# Varying a minibinder against a Pasteurella SMI1/KNR4 family protein

The binder covers a mixed surface on its target, an SMI1/KNR4 family protein from Pasteurella. Helices supply much of this surface, with strands and loops alongside, and its chemistry runs from acidic side chains to a patch of aromatic rings and methionines.

Target sequence: MDNYQKITLLLKDKINNTVLLENKVLLTSCYKNLNTEIPEDKIVISEVIPDDEYEAVLTNFAPYMEIDNLLPFLVAMGGNQVFCIGYGVENYGLIYYYDMDFGCFELEGDNLDNFLLKLA

The starting design is a 75-residue minibinder that meets the target with its first strand, its second helix and some loop residues.

Starting sequence: MRKRKEGAPLPEAQIFRYKKDGRTIEVEFSKGDTAEGVKEFLAEVDVEKLSARELFPREFLEEYADDLEEEERRQ

This is the structural model for those sequences.
Amino acid sequence: MDNYQKITLLLKDKINNTVLLENKVLLTSCYKNLNTEIPEDKIVISEVIPDDEYEAVLTNFAPYMEIDNLLPFLVAMGGNQVFCIGYGVENYGLIYYYDMDFGCFELEGDNLDNFLLKLA
Amino acid sequence: MRKRKEGAPLPEAQIFRYKKDGRTIEVEFSKGDTAEGVKEFLAEVDVEKLSARELFPREFLEEYADDLEEEERRQ
Repeated sequence: MDNYQKITLLLKDKINNTVLLENKVLLTSCYKNLNTEIPEDKIVISEVIPDDEYEAVLTNFAPYMEIDNLLPFLVAMGGNQVFCIGYGVENYGLIYYYDMDFGCFELEGDNLDNFLLKLA
Repeated sequence: MRKRKEGAPLPEAQIFRYKKDGRTIEVEFSKGDTAEGVKEFLAEVDVEKLSARELFPREFLEEYADDLEEEERRQ
């Protein structure tokens, strides 16, 4: 089972009730790079990307990214920001924030569990 | 940073899934499509009715239309 398949199974295991994540908030103060670079104080989760959409989203997303092997799995309000998880060898399980205006940010080496605990 | 990375190849496809009248519709655009065709499709989609999950890929389809237009000008 390759790293992409392992990550999709991890997401299914850890995010088993998508409604619980809707309207959750990440404070940008949780991560130094976000706090420094992102003008907003909060990032509000709108939707979880369902697993049957991963391939289509990745087809659209991957060619436009500077960092390889990122899978978007949460979309913020307005649709301009997503959270991604790494499925490459070097970035496996790491969480990223992507903002259409500000670029891509690794969330300080957090894994999925650590990231989810920071959502309020 | 919605712009394609300098030197990166044109994406093979862009896939747009959205709900219309209670049904999920999936449309695929590829290198064989024209920038005008993609732009005409985008103009017909009511952005006010799109969820965040639908708005995100829409932004990349807009970028793809620009990429197709650039490719057409090179010919």

All structures and outcomes here come from computational prediction, and none has been confirmed by experiment. Each variant is made from the best design so far, called the incumbent, and is compared with it. Mutations always refer to the binder.

## K5I

K5I gives a large predicted loss. The binder's K5 lies in an early loop and only grazes target E66, yet with isoleucine there the binder cannot be placed reliably. Lysine may offer a useful charge near the glutamate, but so faint a contact hardly explains the size of the effect.

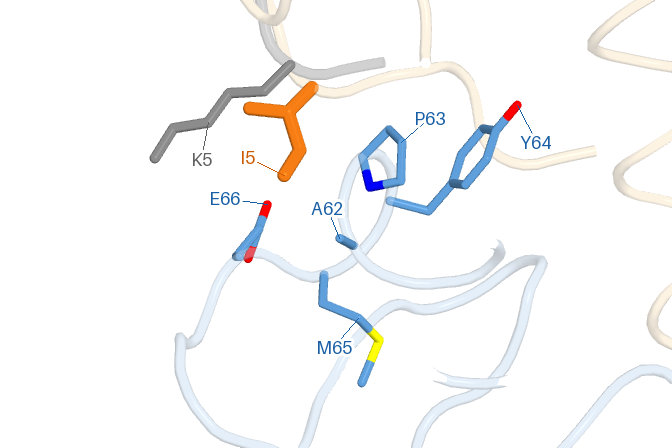
K5I is shown near target Y64, M65 and E66, with the old side chain gray, the new one orange and target residues blue. Each close-up shows one of several predicted models, with close polar atoms joined by dashes; some don't hold up in repeat predictions, and the text doesn't count them.

## R4Y

The R4Y variant is expected to be a much weaker binder. In the same loop, R4 rests against target Y64, and arginine's flat, charged tip generally suits an aromatic ring. Tyrosine could stack in principle, but the variant has no dependable bound structure.

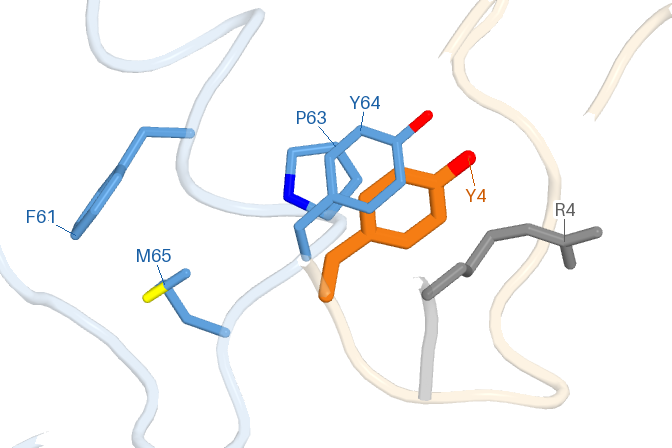
R4Y is laid onto the earlier design's pose, beside target F61, P63, Y64 and M65.

## F60L

With F60L, the design comes out far behind in the prediction. F60 projects from the binder's second helix into target N60, F61, Y64, M65 and M100, whereas the leucine variant finds no convincing position. Leucine is hydrophobic too, so this patch probably needs the reach and flat face of a ring.

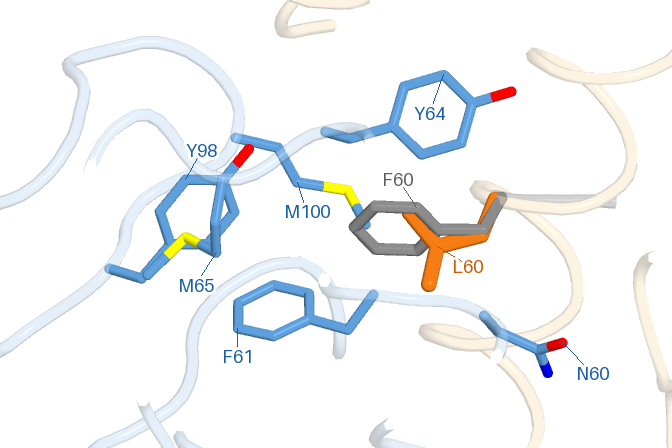
F60L is shown among target N60, F61, Y64, M65 and M100.

## R53Y

R53Y is predicted to bind far worse. Near the start of the second helix, R53 forms salt bridges with target E47 and E53, lies along target I49 and P50, and hydrogen-bonds to E47 through its backbone. With tyrosine the binding mode becomes uncertain, plausibly because a neutral ring cannot pair with those acids.

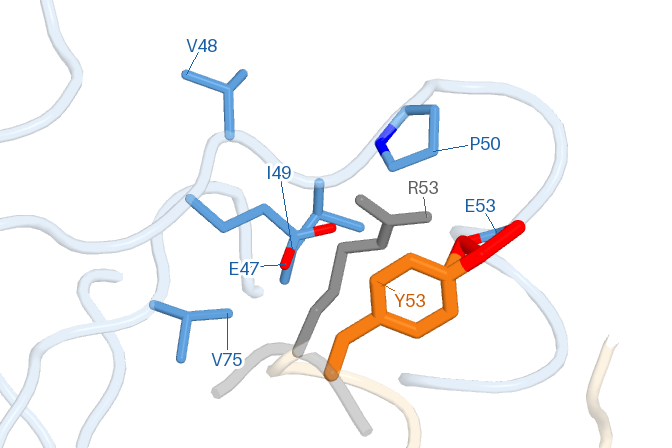
R53Y is shown with target E47, I49, P50 and E53.

## I15M and F56L

Together, I15M and F56L bring a large predicted loss. I15, on the binder's first strand, touches target A56 and T59 and bonds through its backbone to N60. F56, on the second helix, nestles among target F61, G79, V82, Y98 and M100. Both replacements keep the hydrophobic character but alter the shape. No trustworthy complex emerges, and neither mutation can be blamed alone.

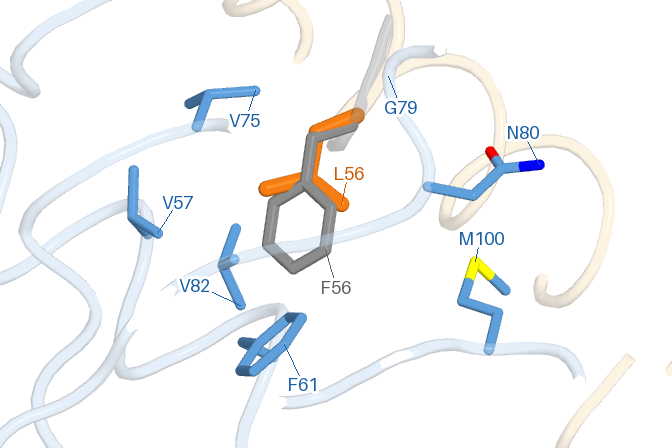
F56L is shown with target F61, G79, V82 and M100.

## E59R

E59R yields a predicted gain, and this variant replaces the starting design as the incumbent. The glutamate, on the second helix, leans on target M100. Arginine keeps that contact and reaches target N80 with a hydrogen bond, while the binder's R2 gains a backbone-to-backbone bond with M100. The benefit may come from a longer side chain that can donate hydrogen bonds, or from positive charge facing an acidic protein.

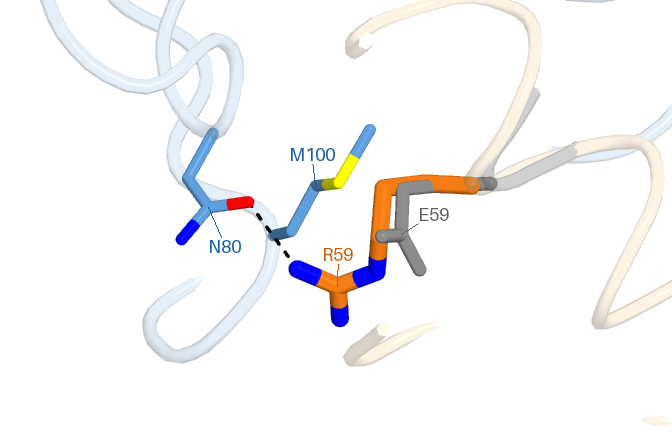
E59R is shown beside target N80 and M100.

## L55V and D67E

The variant with L55V and D67E falls far behind in the prediction. On the second helix, L55 skims target G78 and G79, and D67 hydrogen-bonds to target Y64. After the mutations the binder's placement is unclear. Valine is a poorer helix former and glutamate may overshoot the bond, but the two effects cannot be separated.

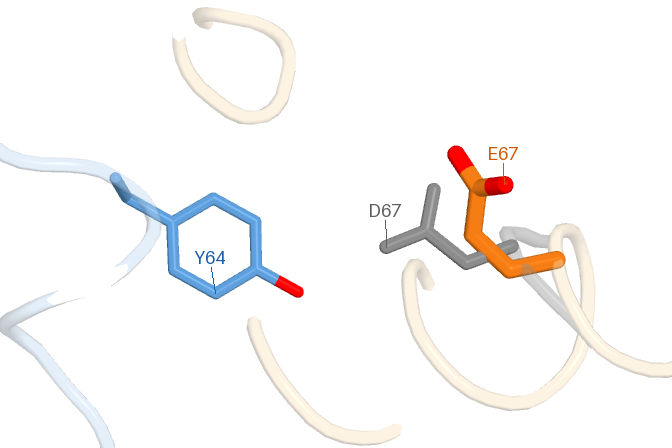
D67E is shown next to target Y64.

## I15F

I15F is expected to make a weaker binder. Phenylalanine keeps the strand's contacts with target A56 and T59 and its backbone bond to N60, so the contacts do not explain the loss. The extra bulk finds no new partner.

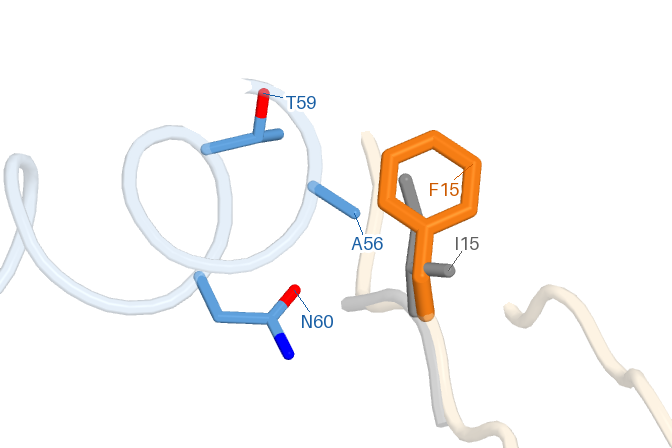
I15F is shown against target A56, T59 and N60.

## F56V

The F56V variant is predicted to bind worse. Valine still meets target F61, G79 and M100 but no longer reaches V82 or Y98, which suggests an underfilled pocket. A new backbone bond from the binder's M1 to target D101 does not make up the difference. The loss is milder than for I15M with F56L, so side-chain size at 56 cannot alone account for that pair.

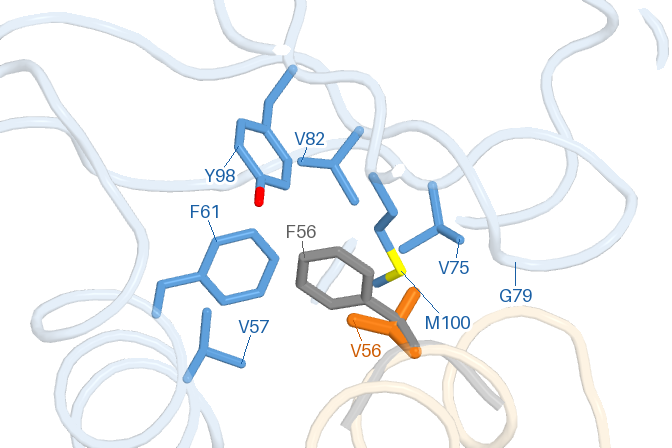
F56V is shown among target F61, G79, V82, Y98 and M100.

## R53V

A large predicted loss follows from R53V. Valine has neither the charge to pair with target E47 and E53 nor arginine's length to lie along I49 and P50. These are likely reasons, although the modelled complex is too uncertain to show what remains.

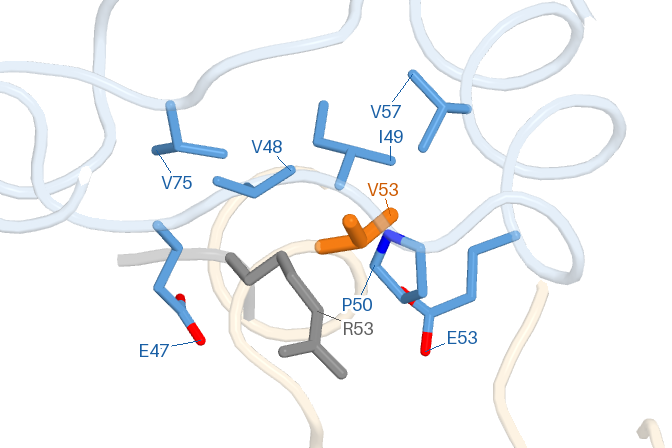
R53V is shown with target E47, I49, P50 and E53.

## R17V and R53L

Combining R17V with R53L is expected to weaken binding greatly. The strand's R17 forms a salt bridge with target D52, as R53 does with target E47 and E53. Neither replacement carries a charge, and the binder has no well-defined position. This agrees with the earlier mutations at 53 but says little about R17 itself.

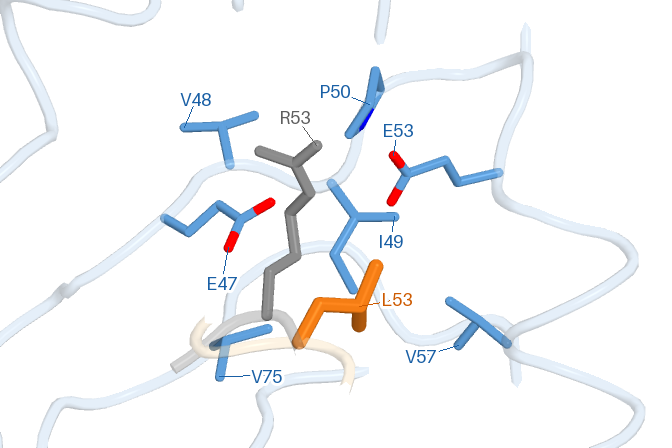
R53L is shown near target E47, I49, E53 and V75.

## P57M

P57M comes out ahead in the prediction and joins E59R in the incumbent. Proline, within the second helix, only brushes target N60. Methionine settles against target A56, V57 and N60, while the binder's R53 trades contact with target I49 for V75. The flexible nonpolar chain probably covers surface left open before, and removing proline may also ease the helix.

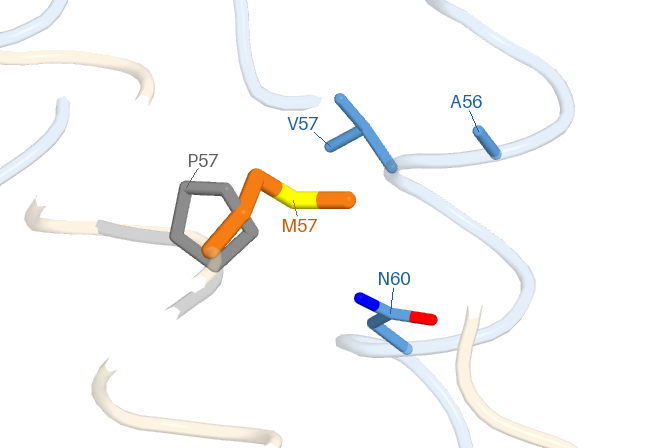
P57M is shown against target A56, V57 and N60.

## Q14V and F60V

The Q14V and F60V variant is predicted to bind much worse. On the strand, V14 still touches target N60 but lacks glutamine's hydrogen bond to its backbone. On the helix, V60 keeps target N60 and Y64 and gives up F61, M65 and M100. Contacts shift elsewhere too. The result fits a need for a large side chain at 60, though either mutation may contribute.

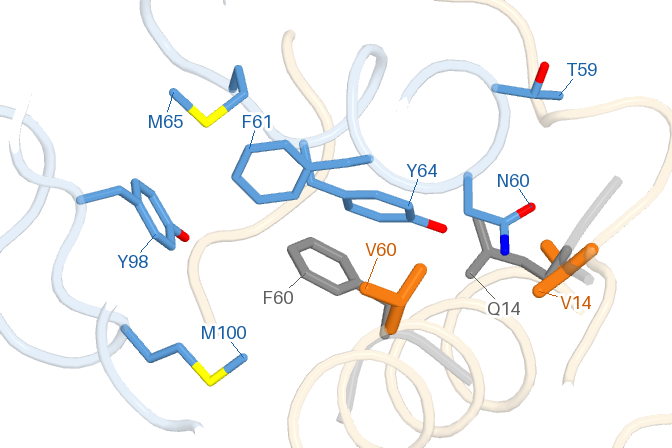
F60V and Q14V are shown with target T59, N60, F61, Y64 and M100.

## A13K and E63W

A13K with E63W produces a predicted gain, and both are carried forward. The strand's A13 scarcely reaches target T59 and N60, whereas lysine lies against T59. On the second helix, tryptophan keeps glutamate's contact with target Y64 and adds M100. A broad ring plausibly suits these neighbours better than an acid does, but neither mutation is tested alone. Among other shifts, the binder's R53 regains target I49 and its F56 loses target Y98.

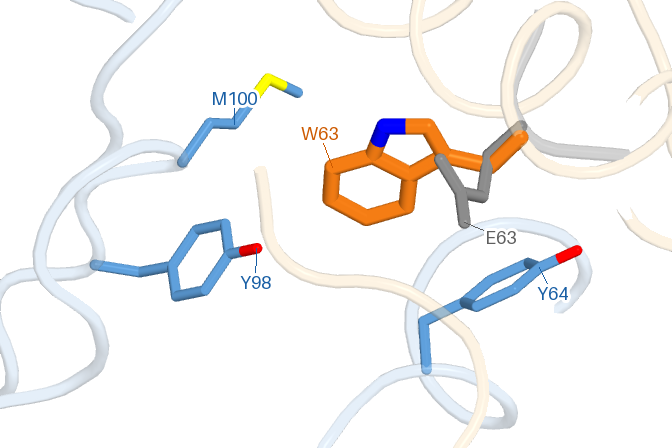
E63W is shown with target Y64, Y98 and M100.

## K3H and R53W

With K3H and R53W, the design comes out behind in the prediction. The loop's K3 only grazes target Y64, while H3 makes backbone bonds to target Y98 and M100 and touches F102 and G103. W53 keeps the backbone bond to target E47 but loses the salt bridges to E47 and E53, the likely cost. The new loop contacts, or a new bridge from the binder's R17 to target E53, may explain why this loss is milder than the others at 53.

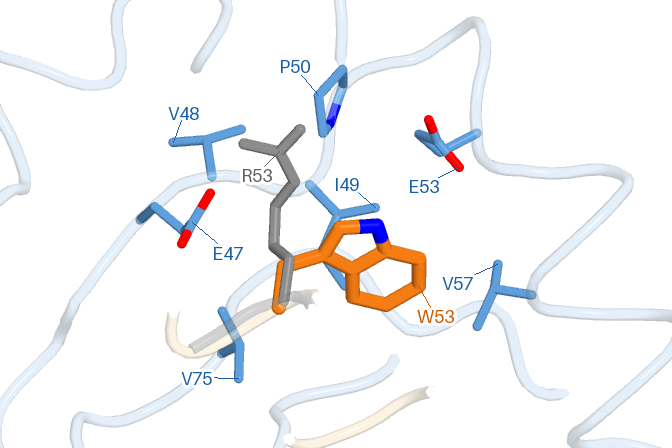
R53W is shown with target E47, I49, E53 and V57.

## P11I and L55S

P11I and L55S leave predicted binding about the same, so the incumbent stays. In the loop, isoleucine covers target P63 and Y64 as proline does, while serine loosens the helix's contact with target G78. The binder's Q14 gains a hydrogen bond to the backbone of target T59, and its S51 loses one to target E47. The mutations may each be harmless, or they may cancel.

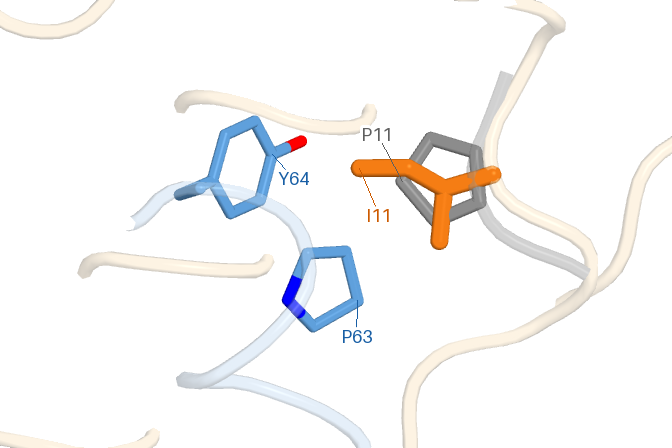
P11I is shown beside target P63 and Y64.

## P11F and Y64L

Pairing P11F with Y64L results in a predicted loss. Where proline sits against target P63 and Y64, phenylalanine only skims the tyrosine. The binder's own residue 64, on the second helix, hardly touches target Y64 before or after. The binder's Q14 also loses its bond to target N60. A ring at 11 may fit poorly, though Y64L could matter as well.

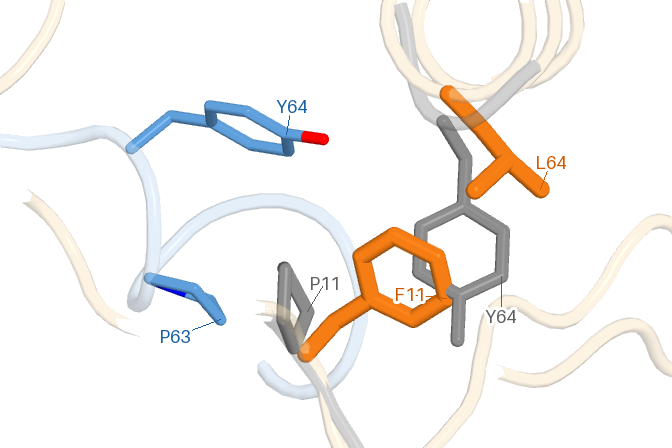
The binder mutations P11F and Y64L are shown near target P63 and Y64.

## Q14D

Q14D is predicted to bind worse. Aspartate remains in contact with target N60 but loses the hydrogen bond to its backbone. Glutamine's amide can donate to a backbone carbonyl and the shorter carboxylate cannot, so this single mutation suggests that the bond is useful.

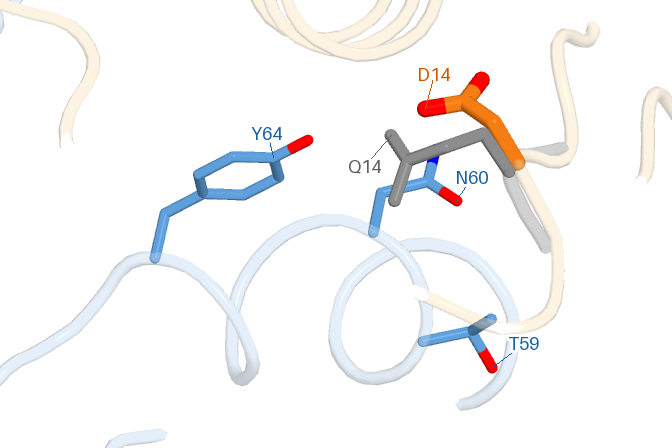
Q14D is shown with target T59, N60 and Y64.

## E36A

E36A comes out level in the prediction and is not kept. Neither glutamate nor alanine makes lasting contact with the target from this position on the first helix, which fits the lack of effect.

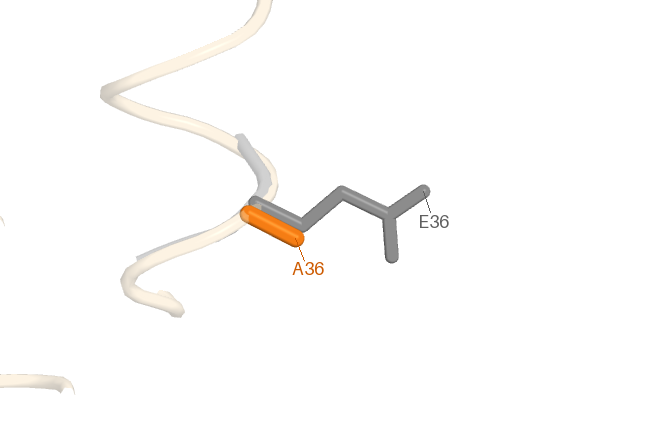
E36A is shown with no target residue close enough to be drawn.

## The final design

The best design overall is the incumbent carrying A13K, P57M, E59R and E63W. It is expected to be a much stronger binder than the starting design, and its interface is modelled with confidence.

Final sequence: MRKRKEGAPLPEKQIFRYKKDGRTIEVEFSKGDTAEGVKEFLAEVDVEKLSARELFMRRFLEWYADDLEEEERRQ

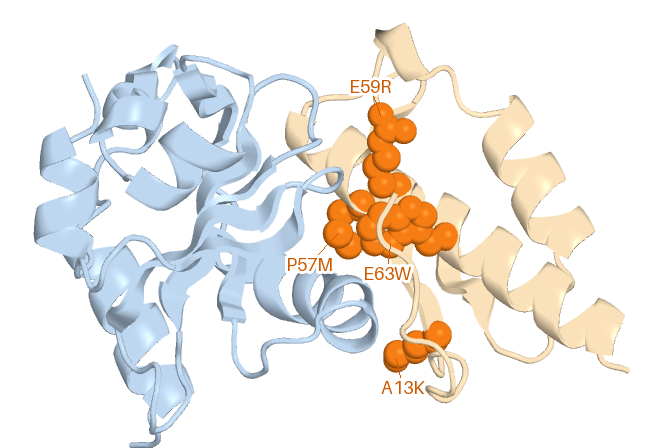
The whole final complex shows the target in pale blue and the binder in pale orange, with side chains that differ from the start as orange spheres.

## What this target wants from a binder

The predictions favor a helix that presents large nonpolar side chains to the patch around target F61, Y64 and M100. Phenylalanines at binder positions 56 and 60 form the core, and methionine at 57 extends it over target A56 and V57. Tryptophan at 63 is favored in combination with lysine at 13.

Around this core, the predictions favor arginine at binder position 53 to pair with target E47 and E53. They also prefer arginine to glutamate at 59, although its bond to target N80 does not persist in the final model. On the binder's strand, glutamine at 14 donates a hydrogen bond to the backbone of target N60, and isoleucine at 15 covers target A56 and T59. The basic loop residues R4 and K5 are worth keeping despite their modest contacts.

The changes to avoid, by these predictions, are shrinking the core phenylalanines, removing the charge at 53 or the amide at 14, and adding aromatic bulk that finds no new partner, as at 15.